Nanobody design against CENP-V/GFA domain-containing protein

Target sequence: MAIKGSCHCKATMFEVSEAPQTVTQCTCSFCSKRGSLWAYYTPSQFKLVTPLKNVSFYQWGSKTVKHGFCATCGCGTFTETPDWSTGEPDFDNPKISVNARLFDDFDLDKVEVVVIDGKNLW

Starting nanobody, numbered sequentially: QGQLVESGGGLVQPGGSLRLSCADAGSSFEYFILGWYRQAPGKERELVARINPRGGTEYADFVKGRFTISRDNAKSTLYLQMNSLKPEDTAMYYCAKLNFDHPHPPYEYWGQGTRVTVSA

The predicted pose of the binder on its target:
């Protein structure tokens, strides 16, 4: 069942092919200050509906992860990360992390939150 | 994939020094967060030191300036210089690499460990 998401100002909108079973809260400085709750998707499960130019990207560290945010209202939207499942980064088939707080018509309070101790990992 | 091999452990007297090495046979070493962890008998594994891809470091409080972590990306090798060793530093020392796959849960890759024993 497809889920729609949008930023506050609606300049950034996207769809995912299914609702998340869990969301992830990362304790690192970036995620804690943004308040993001992450749901994970493959590229085929994710569709950016609005123009890509409406999204700006932030990177730090190894700069392998692109953190998207709406260029207009600043809402954290989605990330692109290389697929590390083989032990090497696959930039051609990235994984997508979506800020589940942006889901429209979705009861986030009924979804289990999994915590990653990013403060001590990153 | 991403196999890590530690070396440099051994028996040393209090106040002595050891240099631990961790060689990564895999590729893409430069992208990983690297760390040294230790586990004493009957205790949980704990972080000793960590170094990110840009060279930023973090040390556990108990290190108190005695240890230095470093990485040589050209040789795909992580190091831990351990000085002023104390009996409480006795443990199995593990290197680990974690992909920088934020905010996704990291893939963790661990070595088999090298033993450090500090005794009179």
């Amino acid at each position: 069942m497809a889920i729609k998401g949008s930023c506050h100002c609606k300049a950034t909108m996207f769809e995912v092919s299914e609702a998340p079973q869990t969301v992830t809260q990362c304790t690192c400085s970036f995620c804690s200050k943004r308040g993001s709750l992450w749901a994970y998707y493959t590229p085929s499960q994710f569709k950016l509906v609005t123009p890509l130019k409406n999204v700006s990207f932030y990177q730090w560290g190894s700069k392998t992860v692109k953190h998207g945010f709406c260029a207009t209202c600043g809402c954290g939207t989605f990330t692109e990360t290389p697929d590390w499942s083989t032990g090497e980064p696959d930039f051609d088939n990235p994984k997508i992390s979506v800020n589940a707080r942006l889901f429209d018509d979705f009861d986030l309070d009924k979804v289990e939150v999994v915590v990653i101790d990013g403060k001590n990992l990153w | 994939q991403g196999q890590l091999v530690e070396s440099g452990g051994g028996l040393v007297q209090p106040g002595g020094s050891l240099r631990l090495s961790c060689a990564d046979a895999g590729s893409s070493f430069e992208y990983f967060i690297l760390g040294w962890y230790r586990q004493a008998p009957g205790k949980e594994r704990e972080l000793v030191a960590r170094i990110n891809p840009r060279g930023g470091t973090e040390y556990a409080d108990f290190v108190k300036g005695r240890f230095t972590i470093s990485r040589d990306n050209a040789k795909s090798t992580l190091y831990l210089q351990m000085n002023s060793l104390k009996p409480e530093d006795t443990a199995m020392y593990y290197c680990a690499k974690l992909n920088f796959d934020h905010p996704h849960p990291p893939y963790e890759y661990w070595g088999q460990g090298t033993r450090v024993t500090v005794s009179a």

All structures and binding outcomes here are computed predictions, not measurements.

1. Q: What do binder mutations P53->L in CDR2 and D101->Y and H102->L in CDR3 do? A: The predicted effect is negative, so the starting design remains the reference. Neither design can be placed reliably on the target, leaving no contacts to explain the difference.

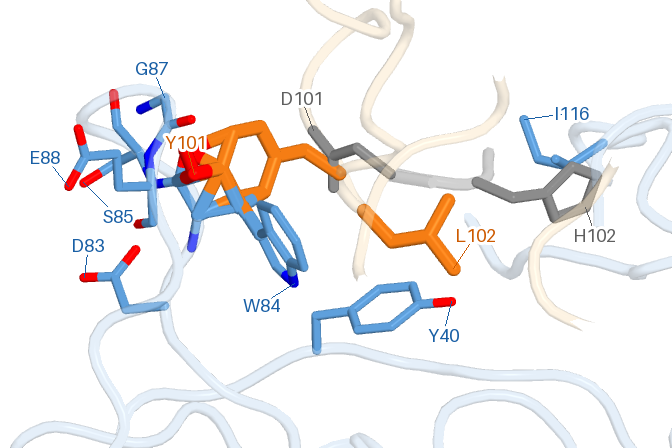
H102->L and D101->Y near target Y40 and W84, with the old binder overlaid on the new pose (old side chains gray, new orange, target blue). The close-ups each come from a single predicted structure, whose polar contacts are dashed; the discussion ignores those that don't recur across predictions.

2. Q: How do H102->P and Y109->F in CDR3 fare? A: The modelled interaction gets stronger, and this variant becomes the reference. A defined binding mode appears, with P102 against target C28 and W60, and F109 against target T86 and G87. Proline may stiffen the loop, but either mutation could be responsible.

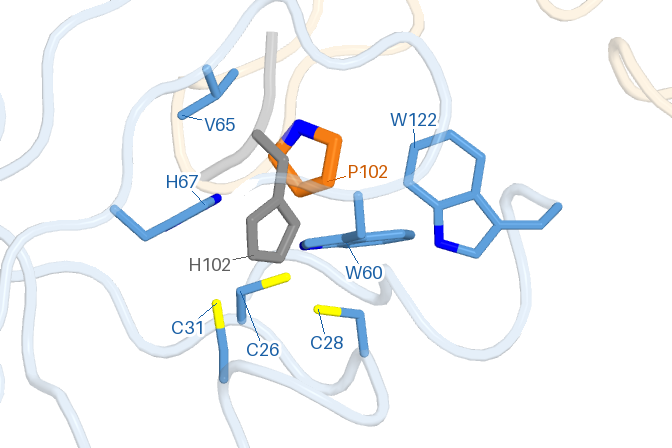
H102->P beside target C28 and W60.

3. Q: What about R50->N in CDR2 with L98->Y and F109->H in CDR3? A: They are predicted to impair binding severely. In the reference, R50 hydrogen-bonds to the backbone of target N120, L98 grazes target L121, and F109 covers target T86 and G87. The variant has no dependable placement, so the cause is unclear.

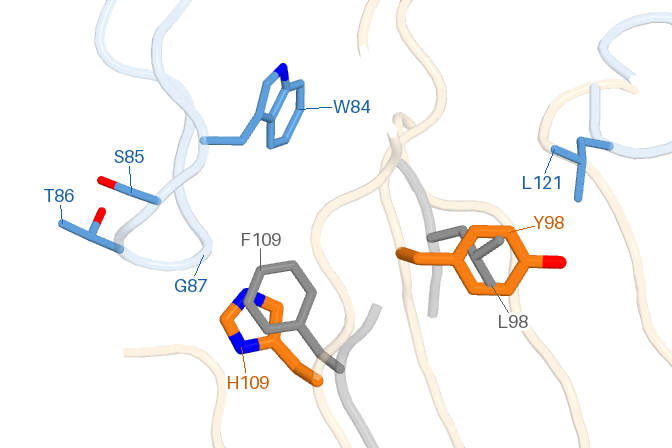
F109->H and L98->Y with target T86, G87 and L121.

4. Q: What follows from P103->W, H104->W and P106->I in CDR3? A: The modelled interaction gets weaker, and the pose becomes uncertain. Previously, P103 meets target W38 and S97, H104 meets target Y40, T81 and K95, and P106 meets target L121. Two tryptophans may be too bulky here.

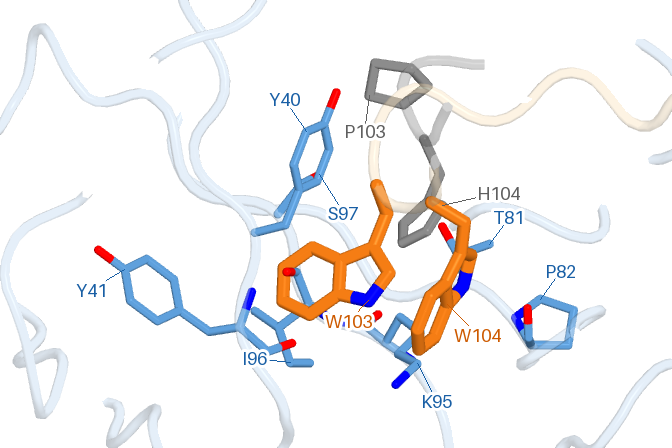
P103->W and H104->W overlaid on the earlier pose, near target Y40 and T81.

5. Q: What happens with D101->E and F109->Y in CDR3? A: The predicted effect is negative. The reference's D101 touches target V65 and T81 and hydrogen-bonds to target W84, whereas the variant cannot be placed reliably. A longer acid or an added ring hydroxyl may disturb the fit.

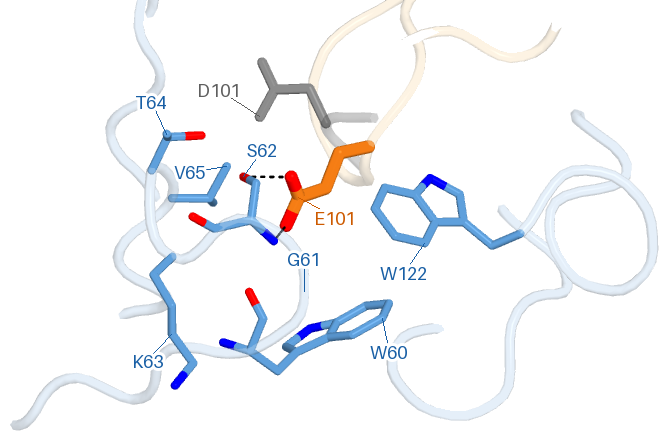
D101->E near target W60, T64 and V65.

6. Q: How do S28->R in CDR1, R54->S in CDR2 and P103->N in CDR3 fare? A: The modelled interaction gets much weaker, with no clear pose. In the reference, S28 touches target W84 and hydrogen-bonds to target E88, while R54 only brushes target G61. Losing the small serine or the proline ring against target W38 may be costly.

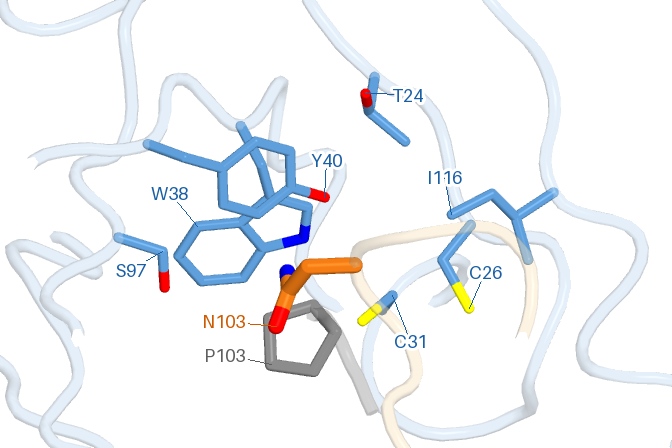
P103->N overlaid on the earlier pose, near target W38, Y40 and S97.

7. Q: What does S27->L in CDR1 do alone? A: It is predicted to improve binding and joins the reference. Leucine keeps the backbone hydrogen bond to target E88 but gives up serine's side-chain bond to it. That bond appears dispensable, though the contacts do not explain the gain.

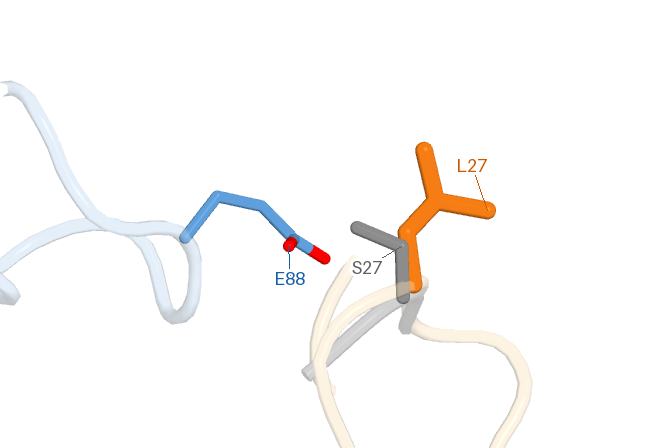
S27->L beside target E88.

8. Q: What about I33->L in CDR1 with F100->Y and H104->I in CDR3? A: The predicted effect is negative. Binder position 100 trades target I116, G118 and L121 for W122, position 104 loses target K95, and L33 makes only glancing contacts. Binder N99 also loses its hydrogen bond to target W84. These losses may outweigh a new bond from P102's backbone to target H67.

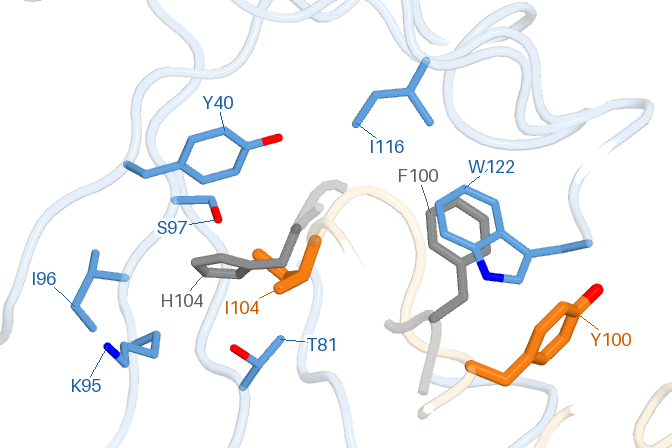
F100->Y and H104->I with target Y40, T81, I116 and W122.

9. Q: What comes of E30->R in CDR1 with N99->L and D101->H in CDR3? A: The modelled interaction gets stronger, giving a new reference with a shifted pose. L99 lies against target W84 without asparagine's hydrogen bond. Binder position 101 leaves target T64, V65 and W84 to touch and hydrogen-bond with target W122, while R30 makes no lasting contact. Leucine and histidine plausibly suit the two tryptophan rings, though neither is tested alone.

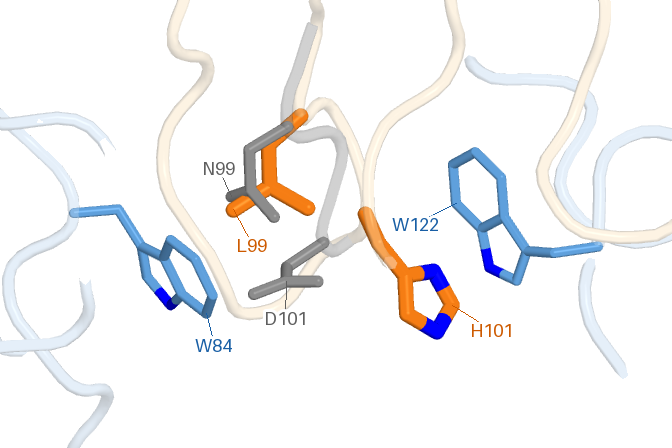
D101->H and N99->L with target W84 and W122, the old binder overlaid on the new pose.

10. Q: How do S28->N in CDR1, N52->H in CDR2 and H104->N in CDR3 fare? A: They are predicted to impair binding. Binder positions 28 and 104 keep their contacts, but H52 lacks asparagine's hydrogen bond to the backbone of target L121. That loss, along with lost packing by binder residues 31 to 33, may explain the result.

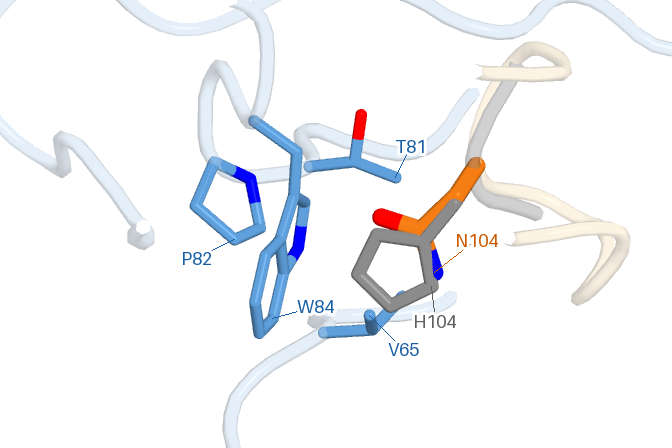
H104->N near target V65, T81 and W84.

11. Q: What do the reversions L27->S in CDR1 and H101->D and F109->Y in CDR3 do? A: The predicted effect is strongly negative. S27 regains its side-chain bond to target E88, D101 leaves target W122 to bond with target T64 and W84, and Y109 bonds to that tryptophan's backbone but loses target S85 and T86. Binder N52 also loses target L121. The added hydrogen bonds apparently cannot compensate.

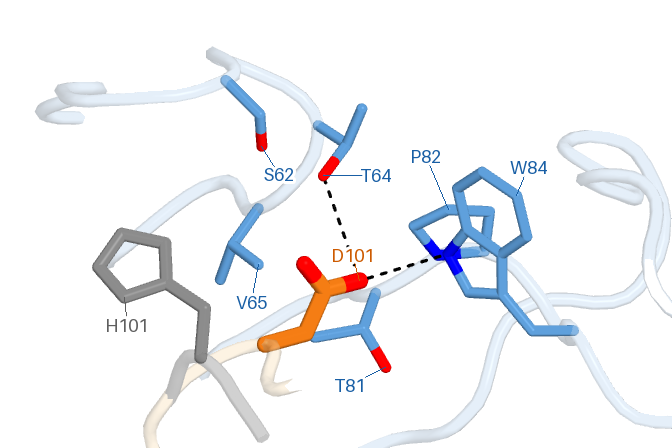
H101->D near target T64 and W84, the old binder overlaid on the new pose.

12. Q: What about S28->K in CDR1 and P103->S in CDR3? A: The modelled interaction gets far weaker, and no reliable pose remains. The reference's P103 nestles among target W38, V65, H67, T79 and T81. Serine probably fills this pocket poorly, although lysine may also fit badly beside target W84.

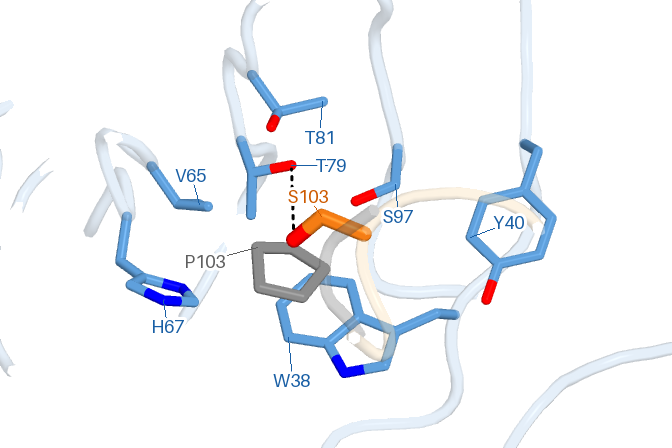
P103->S among target W38, V65, H67, T79 and T81.

13. Q: What happens with H104->V, P105->V and Y107->R in CDR3? A: They are predicted to impair binding greatly. V104 loses the backbone hydrogen bond to target Y40, while V105 keeps proline's partners. R107 gains a salt bridge with target D83 but loses tyrosine's bond to the backbone of target W84. The charge pair may not repay the lost bonds and loop rigidity.

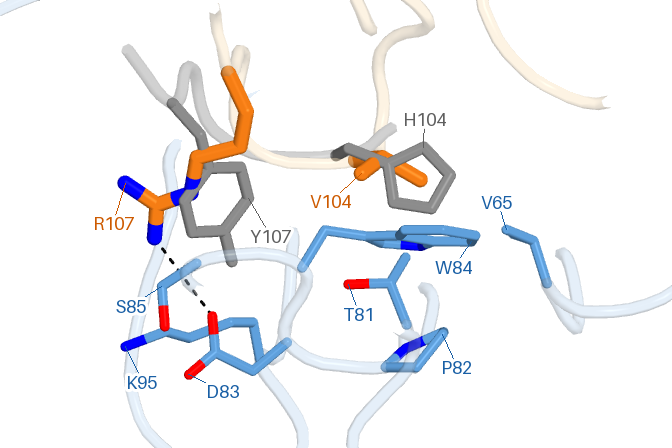
Y107->R and H104->V with target T81, D83 and W84.

14. Q: How do R54->Y in CDR2 and F109->Y in CDR3 fare? A: The predicted effect is negative. R54 lies against target W122 and bonds to its backbone, whereas Y54 finds no stable partner. Y109 again exchanges packing against target S85 and T86 for a bond to the backbone of target W84. Either change could account for the decline.

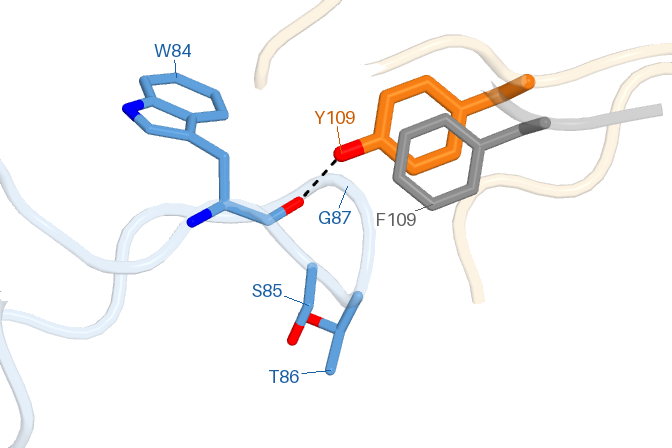
F109->Y beside target W84, S85, T86 and G87.

15. Q: What follows from R54->W in CDR2 and P103->Q in CDR3? A: The modelled interaction gets much weaker. W54 touches target G61 and W122 but lacks arginine's hydrogen bond. Q103 merely skims target Y40 and T81, losing proline's pocket and its backbone bond to target S97. A long polar side chain seems ill suited there.

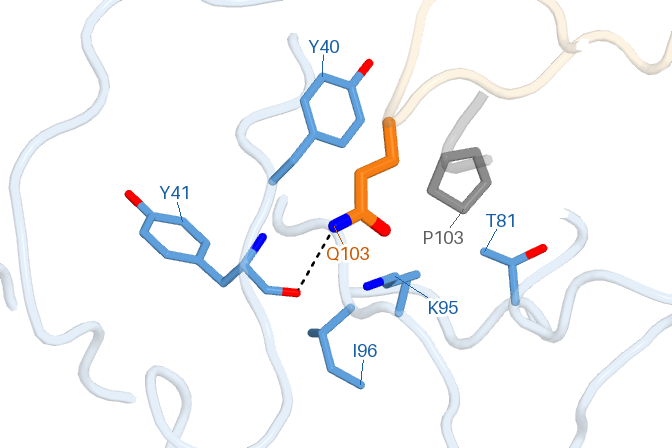
P103->Q near target Y40 and T81, the old binder overlaid on the new pose.

16. Q: What do L98->E, F100->Y and H104->I in CDR3 do? A: They are predicted to improve binding, and the variant becomes the reference. Y100 keeps target I116 and adds packing and a hydrogen bond with target T24. I104 loses the backbone bond to target Y40 but adds nonpolar contact with target V65 and W84. E98, like leucine before it, has no lasting contact. The same mutations at 100 and 104 appear in variant 8, so their value may depend on the shifted pose or the accompanying mutation.

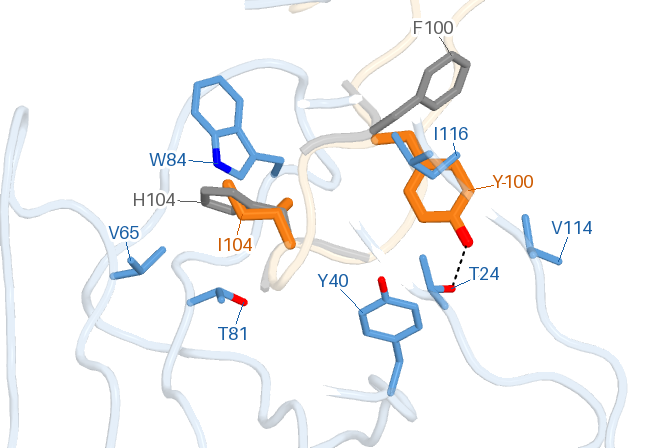
H104->I and F100->Y with target T24, V65, W84 and I116.

17. Q: What about R54->S in CDR2 with H101->I and I104->S in CDR3? A: The predicted effect is sharply negative. S54 loses target K119, L121 and W122, and I101 moves from target W122 to W84. S104 replaces packing against target V65, T81 and W84 with a hydrogen bond to that threonine. The serines probably leave too much surface uncovered.

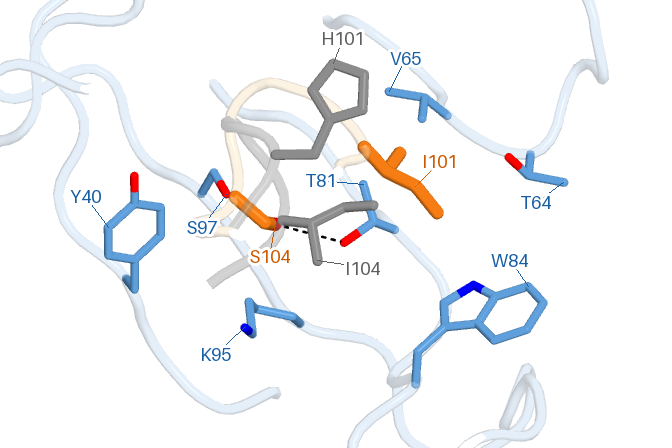
I104->S and H101->I near target V65, T81 and W84.

The best design is variant 16, predicted to bind far better than the start. It carries S27->L, E30->R, L98->E, N99->L, F100->Y, D101->H, H102->P, H104->I and Y109->F.

Final sequence: QGQLVESGGGLVQPGGSLRLSCADAGLSFRYFILGWYRQAPGKERELVARINPRGGTEYADFVKGRFTISRDNAKSTLYLQMNSLKPEDTAMYYCAKELYHPPIPPYEFWGQGTRVTVSA

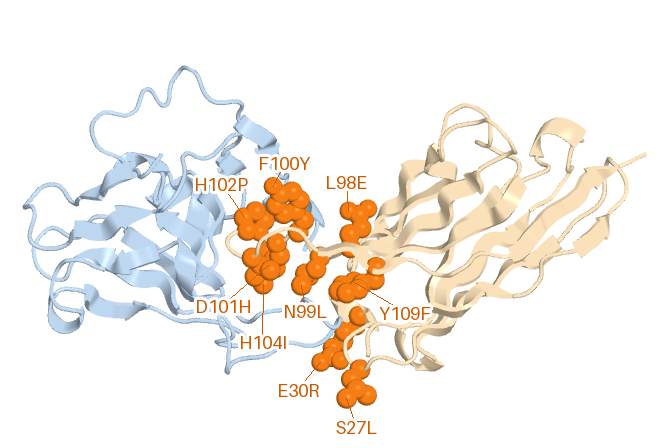
The final complex, with the target pale blue, the binder pale orange and mutated side chains as orange spheres.

The predictions favor a largely nonpolar CDR3 contact surface, with P102 and P103 around target W38, L99 and I104 against target W84, and aromatic Y107 and F109 along target residues 84 to 87. They also favor side chains that combine packing with a hydrogen bond, such as S28 at target W84 and E88, Y100 at target T24, and R54 along target K119 to W122. Leucine is preferred over serine at binder position 27, and histidine at 101 appears to suit target W122.

Most mutations are tested in groups, so individual preferences remain inferences. With that caution, the predictions argue against replacing binder P103 or R54, returning to an acid at 101, or giving up packing at 104 or 109 for an extra hydrogen bond.